The target is Protein yippee-like, from Euteleostomi.

Target sequence: MVKMTKSKTFQAYLPSCHRTYSCIHCRAHLANHDELISKSFQGSQGRAYLFNSVVNVGCGPAEERVLLTGLHAVADIYCETCKTTLGWKYEHAFESSQKYKEGKFIIELAHMIKDNGWE

Starting minibinder sequence: ESELEKQFKSLVELVEDAIKNGKSEEEALKIIVKKIKSFAKKSKNPEEMINFYNLLDAMDGKPLSEQIDIIKEQYRIFKNQ

Co-folded model of the target and the binder:
């Protein structure tokens, strides 16, 4: 479940049986590994993962950008608990070939740690 | 040698040739982007198509000199899926 609120911190916990990515600074849960769509992204600080859904993540304002893959609306995202920058969200993808990213979240590996449920 | 391996080798060669021949970054990028989009359109499955589009996202905003490393890293990621 993803909740977007600016006035109050909400911390959701992912089930303990799932492989979980957490914020490296505050250990708030961010995403279930089962929600991972792709490991093939890059951010300013290295590799980044695309997730179908996240928890405990806030969004900034969306801005339109023309990328190599076409026009997108993109918003920065941050850990709702500690406010560290995490990556970005694709708010809208205008090209049909890019719809798989629409509404999805990029978190850079530098901001995550594998926390719960890993072997 | 797999078709994917051949495709990635050709991308590395295109970037290397552009750097060696002193092409403008705008001109080189247009050629490379067109080639990657062609590979995505010709892909055999949605996962391969998405991986080629993700390569474009990874290259976006990067200087040409970094793109060889990006292409090589994306190949390793594709191969290890």
């Amino acid at each position: 479940m993803v909740k977007m609120t600016k006035s109050k911190t909400f911390q959701a916990y992912l089930p303990s049986c799932h492989r979980t990515y957490s914020c490296i600074h505050c250990r708030a849960h961010l995403a279930n590994h089962d929600e991972l769509i792709s490991k093939s992204f890059q951010g300013s600080q290295g590799r980044a993962y695309l997730f179908n859904s996240v928890v405990n993540v806030g969004c900034g304002p969306a801005e339109e950008r023309v990328l190599l893959t076409g026009l997108h609306a993109v918003a920065d995202i941050y850990c709702e608990t500690c406010k560290t920058t995490l990556g970005w969200k694709y708010e809208h993808a205008f090209e049909s070939s890019q719809k798989y990213k629409e509404g999805k979240f990029i978190i850079e590996l530098a901001h995550m740690i594998k926390d719960n449920g890993w072997e | 040698e797999s078709e994917l391996e051949k495709q990635f080798k050709s991308l590395v060669e295109l970037v290397e040739d552009a750097i060696k021949n002193g092409k403008s970054e705008e001109e080189a990028l247009k050629i490379i982007v067109k080639k990657i989009k062609s590979f995505a359109k010709k892909s055999k499955n949605p996962e391969e198509m998405i991986n080629f589009y993700n390569l474009l996202d990874a290259m976006d905003g990067k200087p040409l000199s970094e793109q060889i490393d990006i292409i090589k890293e994306q190949y390793r990621i594709f191969k290890n899926q």

Every structure and every effect on binding described here comes from computation, not experiment.

## Round 1

What does Y53R + F78Y do for the starting binder? It underperforms in silico. Binder position 53, in helix 3, gains a positive charge, and position 78, in helix 4, gains a hydroxyl. Neither design can be placed reliably on the target, so contacts cannot explain the difference. The starting design stays.

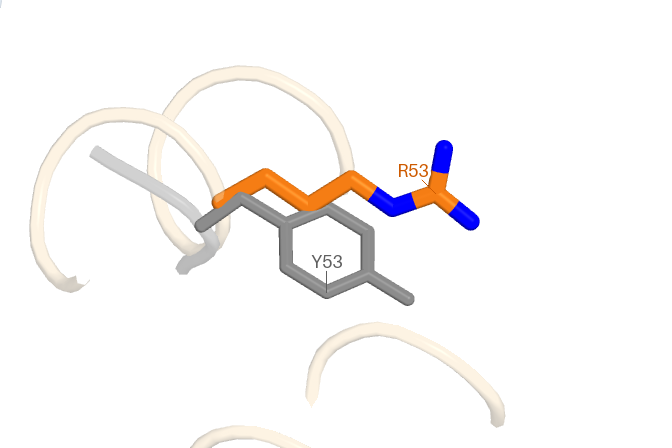
Y53R, with the old binder overlaid on the new pose, old side chain gray and new orange; target residues, blue in close-ups, are too distant to appear. These views use one predicted model apiece and draw its polar contacts as dashes; a bond that most other predictions lack is treated as absent in the text.

## Round 2

How does N54L + F78Y compare with the start? It is predicted to stabilize the complex greatly, and a well-defined pose emerges. Leu54, in helix 3, lies against the target's Ser38, Lys39 and Ser40, while Tyr78 meets target Phe41. Replacing an amide with a hydrocarbon plausibly makes this face easier to bury, though neither change is tested alone. Both are carried forward.

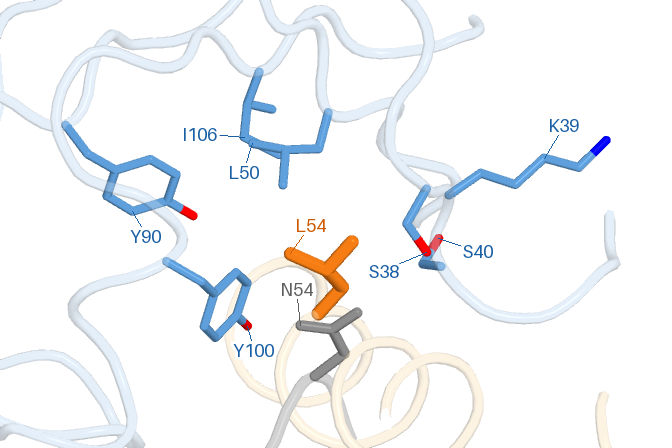
N54L among target Ser38, Lys39, Ser40, Leu50, Tyr90, Tyr100 and Ile106.

## Round 3

What happens with N51H + L54Q? The variant falls far behind the best design so far in silico. In helix 3, Asn51 hydrogen-bonds to target Ser38 and touches Phe41, near Leu54's contacts with Ser38 through Ser40. With a ring at 51 and an amide back at 54, the pose becomes uncertain. Both changes are dropped.

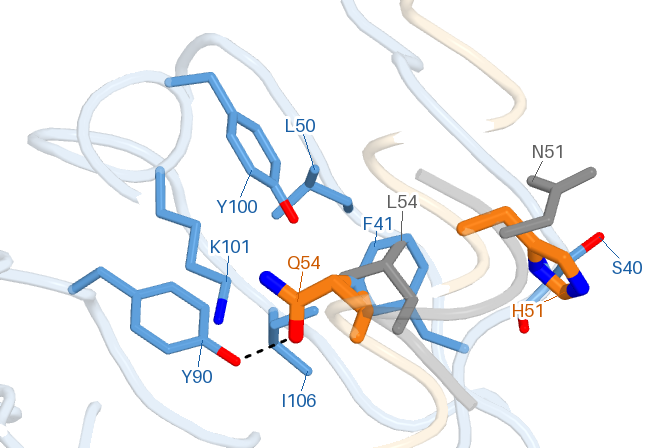
N51H + L54Q near target Ser40, Phe41, Tyr90 and Ile106.

## Round 4

What follows from V33I + N51Y? A large destabilization is predicted. Ile33, in helix 2, touches target Leu68 just as valine does, but Tyr51 keeps neither of asparagine's contacts, with target Ser38 and Phe41. The binder shifts, and its Leu4, Phe8 and Phe52 leave Phe41. New contacts from binder Asp57 and Ile70 apparently fail to compensate, and the pair is discarded.

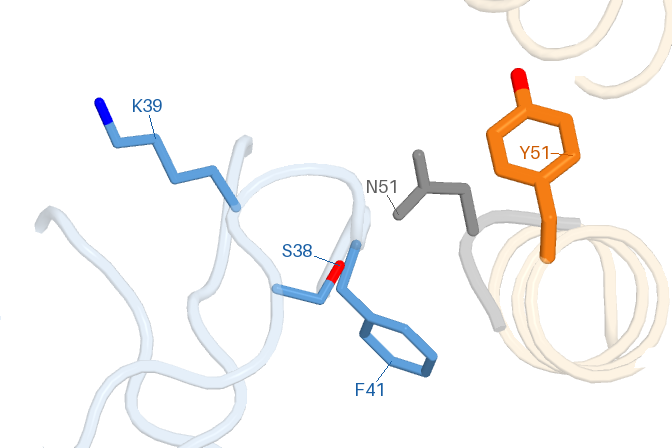
N51Y beside target Ser38, Lys39 and Phe41.

## Round 5

How does L54H + L56F fare? It underperforms badly in silico. These helix 3 leucines serve different target patches: Leu54 meets Ser38 through Ser40, and Leu56 meets Leu68 and Thr69. Flat, rigid rings may fit poorly in their place, but the variant has no dependable pose to confirm it. Both leucines stay.

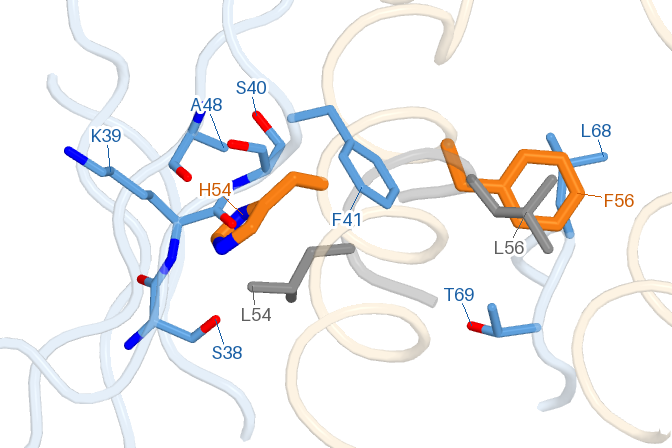
L54H + L56F overlaid on the earlier pose, near target Ser38, Lys39, Ser40, Leu68 and Thr69.

## Round 6

What is the effect of N51I + E73L? It is predicted to destabilize the complex sharply. Both changes remove hydrogen-bonding groups. Ile51 loses target Ser38 and Phe41. In helix 4, Glu73 bonds to target Ser44 and the backbone of Ser44 and Gln45, whereas Leu73 only rests against Gln42. The pose moves, again taking binder Leu4, Phe8 and Phe52 off Phe41. Neither change is kept.

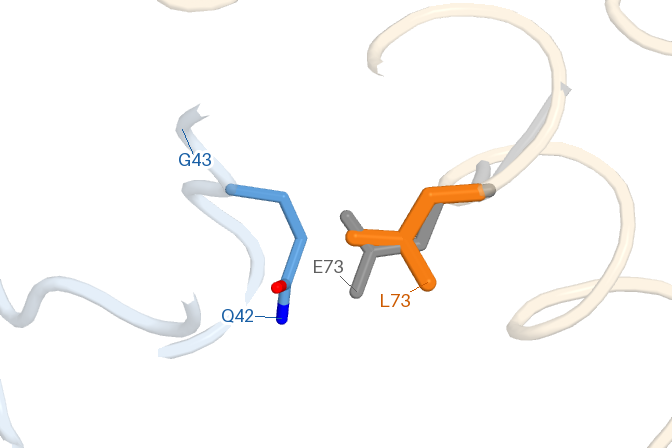
E73L near target Gln42 and Gly43, with the old binder overlaid on the new pose.

## Round 7

Where does N51F + I68P leave the design? It underperforms in silico. Binder position 68 has no lasting target contact before or after, although proline could strain helix 4. Phe51 loses asparagine's hold on target Ser38 and Phe41, and the binder shifts, with the same residues leaving Phe41. This recurring pattern suggests that a polar group at 51 helps set the pose. The pair is rejected.

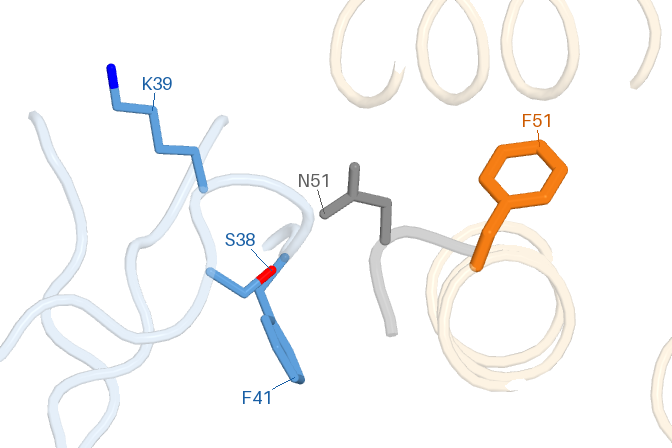
N51F beside target Ser38, Lys39 and Phe41.

## Round 8

What does L54F + L55A bring? The complex is predicted to be much less stable, and its arrangement becomes unclear. Phenylalanine adds bulk where Leu54 meets target Ser38 through Ser40, while alanine removes most of the side chain that Leu55 sets against target Phe41. Crowding, a gap or both could be responsible. The leucines remain.

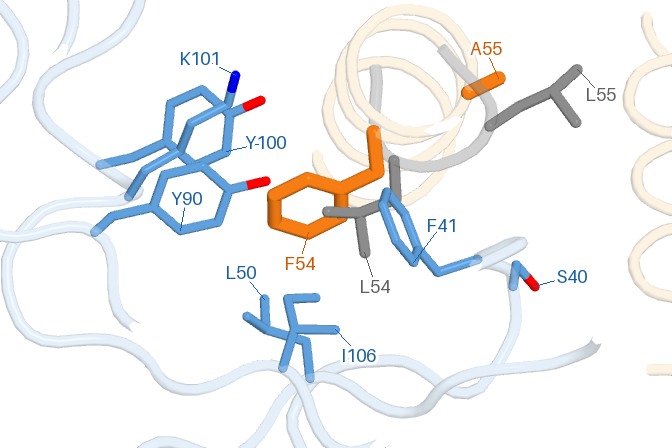
L54F + L55A near target Ser40, Phe41, Tyr90 and Ile106.

## Round 9

How does helix 4 respond to E73D + Q74R? In silico, the variant underperforms by a wide margin. Glu73 bonds to the target loop at Ser44 and Gln45, and Gln74 touches target Phe41 and bonds to the Gln42 backbone. A shorter acid and a longer, charged neighbor may not match that spacing, though no reliable pose remains to inspect. Both are set aside.

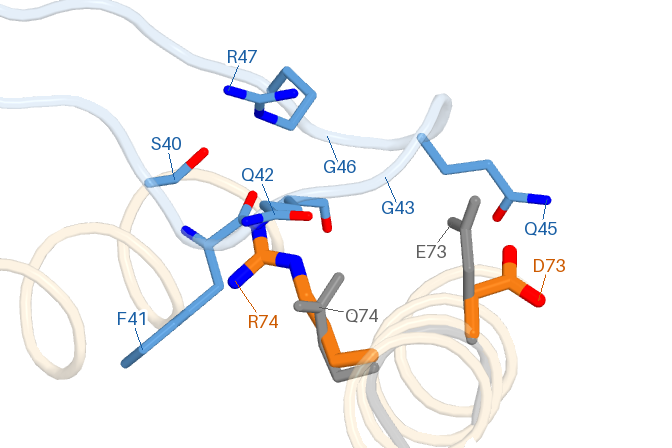
E73D + Q74R overlaid on the earlier pose, along target Ser40 to Gly43 and Gln45 to Arg47.

## Round 10

What comes of D60S + Q74N? A large stabilization is predicted. In the binder loop after helix 3, Ser60 keeps aspartate's contact with target Leu67 and its hydrogen bond to the Leu68 backbone, and binder Met59 now meets Leu68. Asn74 keeps the bond to the target's Gln42 backbone and leans on Gln42 instead of Phe41. Binder Glu73 loses its bonds to Ser44.

Shedding a charge beside the target's leucines may help, as may the shorter amide, but their shares cannot be separated. This becomes the best design so far.

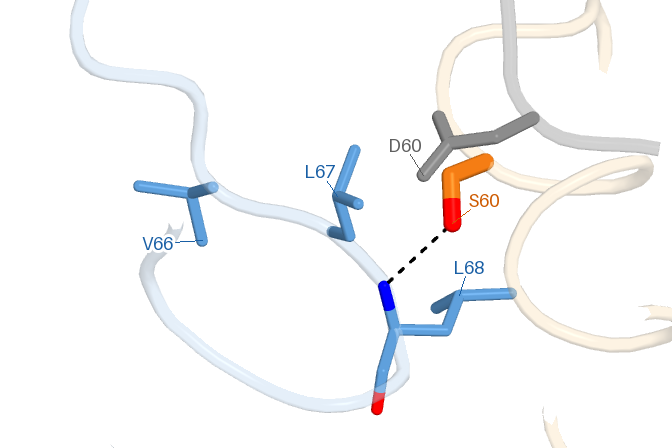
D60S beside target Val66, Leu67 and Leu68.

## Round 11

What does N51Q + Y53H do in helix 3? It outperforms the best design so far in silico. Gln51 stays against target Phe41, and its longer amide bonds to the Lys39 backbone in place of Ser38. Where Tyr53 rests against target Thr69, Gln98 and Tyr100, the smaller His53 hydrogen-bonds to Gln98 and Tyr100. Binder Leu54 also reaches target Tyr90. Better-matched polar partners may explain the gain, and both changes are carried forward.

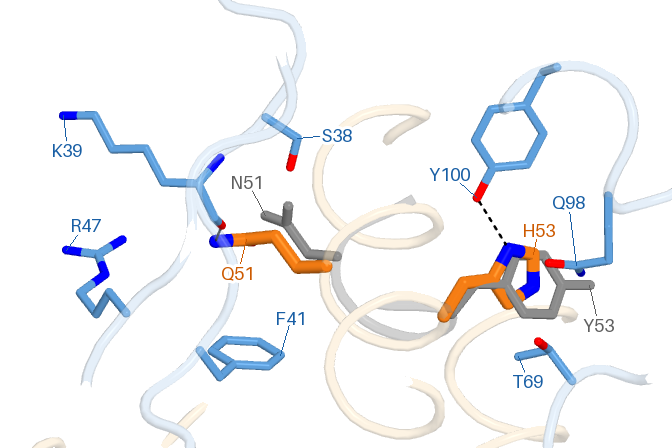
N51Q + Y53H with target Ser38, Lys39, Phe41, Thr69, Gln98 and Tyr100.

## Round 12

How does K37I + N74Y perform? It is predicted to destabilize the complex severely. Lys37, in helix 2, donates a hydrogen bond to the target's Leu68 backbone, which isoleucine's side chain cannot do. Tyr74 trades target Gln42 for Ser40 and Phe41, bonding to the Phe41 backbone, while binder Tyr78 loses Phe41 and Ile70 loses Ser44. The larger ring may displace its neighbors. Neither change survives.

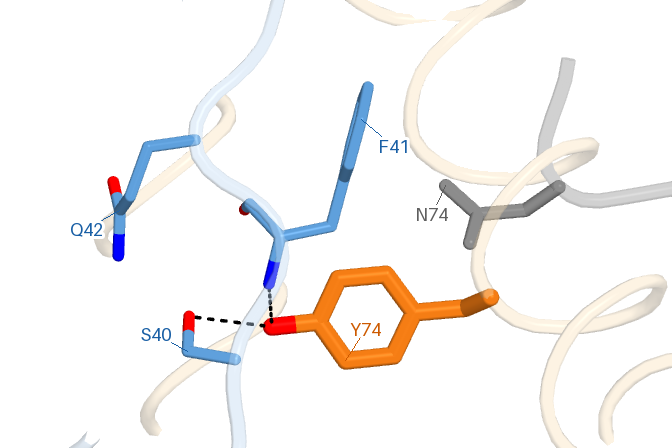
N74Y against target Ser40, Phe41 and Gln42.

## Round 13

What results from L4K + F52V? The design does far worse in silico. Position 4, in helix 1, and position 52, in helix 3, both still touch target Phe41, but a charged lysine and a small valine probably make a poorer pocket for its ring. Nearby contacts rearrange: binder Gln51 swaps its bond to target Lys39 for a backbone bond with Phe41, and Leu54 leaves Tyr90. Leu4 and Phe52 are retained.

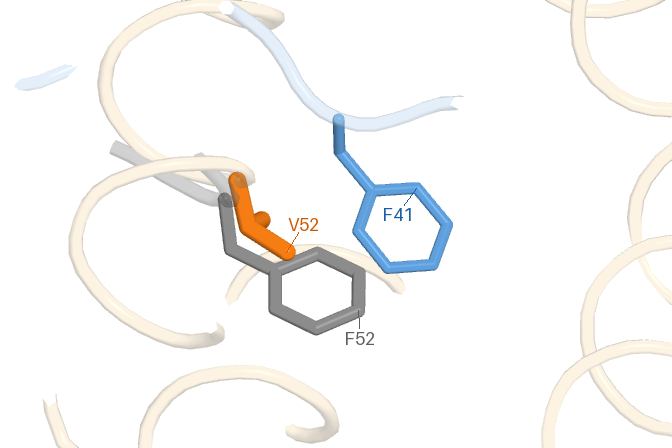
F52V beside target Phe41.

## Round 14

What is the outcome of I70Y + N74Y in helix 4? The predicted stability of the complex drops steeply. Ile70 lies against target Gly43 and Ser44, whereas Tyr70 bonds to Ser40 and touches Arg47. Tyr74 touches target Phe41 and Gln42 but lacks asparagine's backbone bond. Binder Glu66 and Gln51 lose their bonds to target Ser44 and Lys39, respectively. This loop seems to suit smaller side chains, and both changes are dropped.

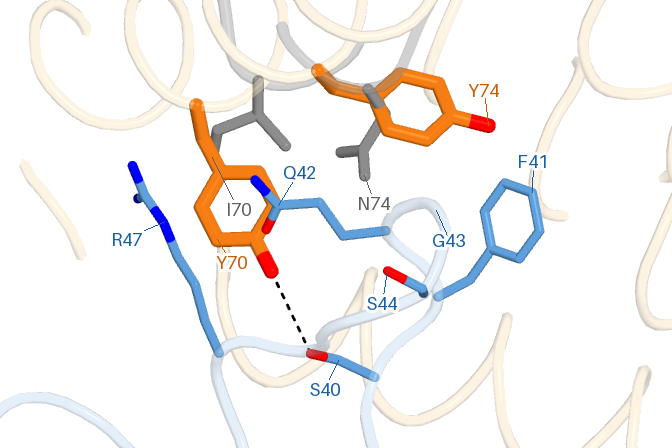
I70Y + N74Y along target Ser40 to Ser44 and Arg47.

## Round 15

How does Q51Y + L56D turn out? It underperforms heavily in silico and cannot be positioned with confidence. Tyrosine replaces the binder amide that bonds to the target's Lys39 backbone. Aspartate puts a charge where Leu56 covers target Leu68 and Thr69, a site where burying it is probably costly. The best design so far stands.

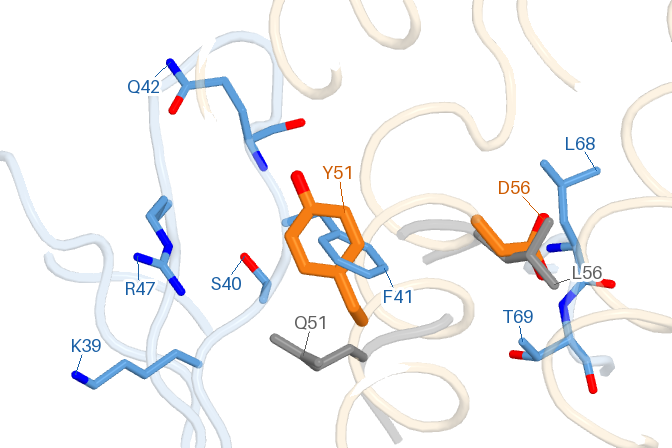
Q51Y + L56D overlaid on the earlier pose, near target Lys39, Phe41, Leu68 and Thr69.

## Round 16

What happens under F8Y + L55M? The pair is predicted to destabilize the complex. Phe8, in helix 1, and Leu55, in helix 3, both touch target Phe41. Neither replacement does so consistently, and binder Leu4 and Gln51 lose that contact too. An added hydroxyl and a more flexible chain look modest, yet together they appear to loosen the pocket. Neither is adopted.

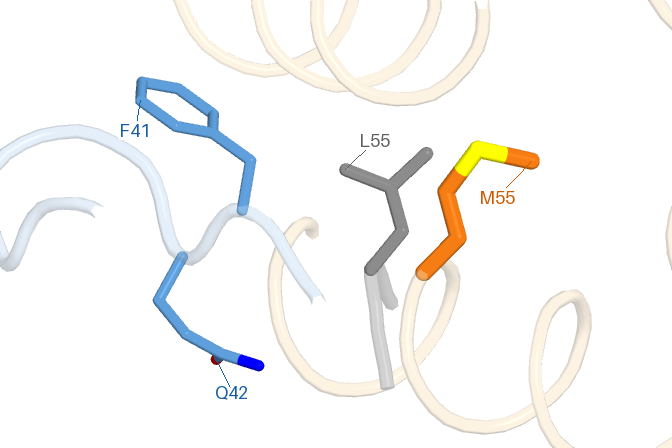
L55M near target Phe41 and Gln42.

## Round 17

What difference does V33M + L54Q make? The variant trails by a long way in silico. Met33 preserves valine's contact with target Leu68. Leu54 by now sits against target Ser40, Tyr90 and Ile106, whereas Gln54 only grazes that area, and binder Leu4 and Phe8 lose Phe41. A polar amide seems ill suited to this largely nonpolar site, consistent with rounds 2 and 3, though Met33 may contribute. Both are discarded.

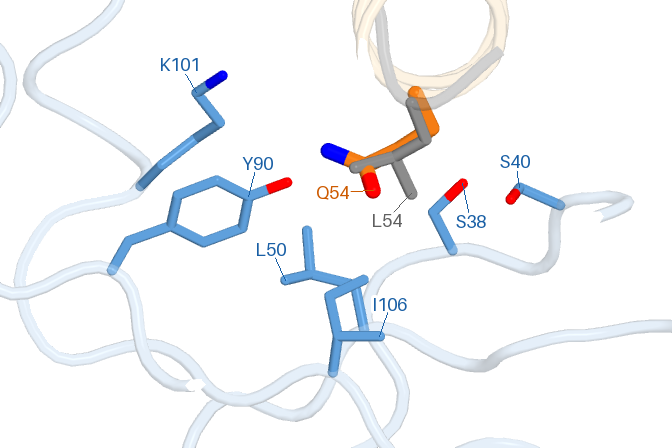
L54Q among target Ser38, Ser40, Leu50, Tyr90, Lys101 and Ile106.

## Round 18

How does helix 3 take L55Q + D57W? A major destabilization is predicted, with no clear pose left. Asp57 touches target Leu67, hydrogen-bonds to Thr69 and Tyr90, and forms a salt bridge with Lys101. Bulky, neutral tryptophan cannot reproduce that network, and glutamine makes Leu55's place beside target Phe41 polar. Either could account for the loss, and neither is kept.

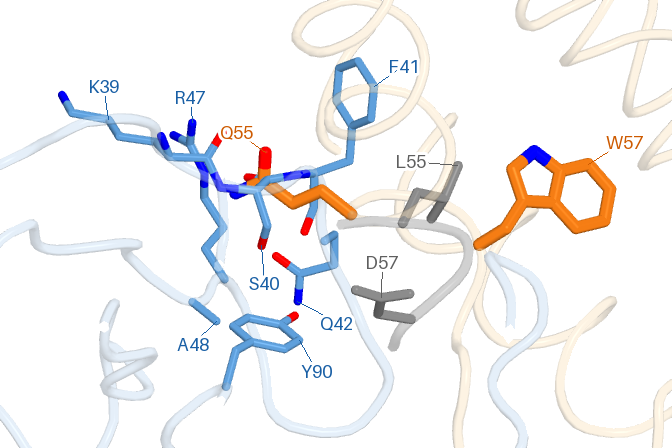
L55Q + D57W overlaid on the earlier pose, near target Ser40, Phe41, Gln42 and Tyr90.

## Round 19

What does E47H + L56I do? It underperforms markedly in silico, and the pose becomes uncertain. Glu47, in helix 3, only brushes target Ile37 and Ser38. Leu56 covers target Leu68 and Thr69, and isoleucine is just as large and nonpolar, though branched closer to the backbone. Shape may matter here, but the contacts do not explain so large a loss. Both changes are dropped.

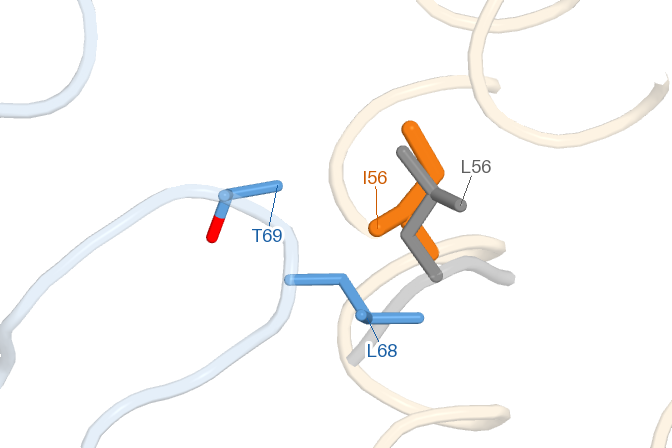
L56I beside target Leu68 and Thr69.

## What the target wants

The best design overall comes from round 11. It carries N51Q + Y53H + N54L + D60S + Q74N + F78Y and far outperforms the start in silico.

Its sequence: ESELEKQFKSLVELVEDAIKNGKSEEEALKIIVKKIKSFAKKSKNPEEMIQFHLLLDAMSGKPLSEQIDIIKENYRIYKNQ

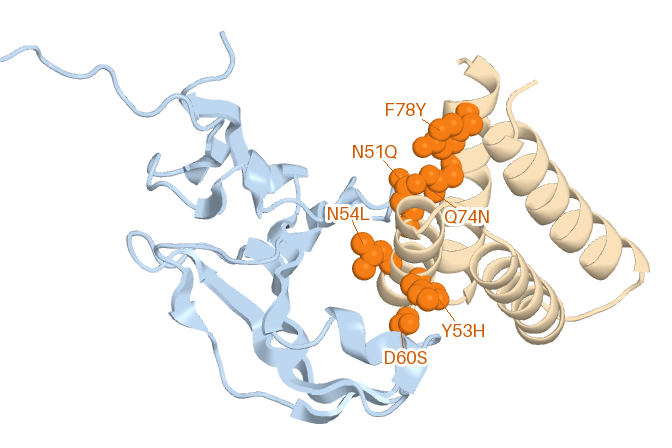
The whole final complex, with the target pale blue, the binder pale orange and side chains that differ from the start as orange spheres.

Because changes came in pairs, preferences at single positions are inferences. The predictions favor a largely nonpolar pocket around target Phe41, built from binder Leu4, Phe8, Phe52, Leu55 and Tyr78. They also favor leucine at 54, against target Ser40, Tyr90 and Ile106, and nonpolar cover for target Leu68 from binder Val33, Leu56 and Met59.

Around these patches, the models prefer polar groups with the right reach. Binder Gln51 and Asn74 bond to the target backbone at Lys39 and Gln42, respectively, and binder Lys37 and Ser60 to the backbone at Leu68. Binder His53 pairs with target Gln98 and Tyr100, while the acid of Asp57 ties together target Thr69, Tyr90 and Lys101.

The predictions argue against rings or purely nonpolar side chains at binder position 51, polar or aromatic residues at 54, and large side chains at 70 and 74. They also discourage shrinking the Phe41 pocket residues or making them more polar, and replacing Leu56 or Asp57.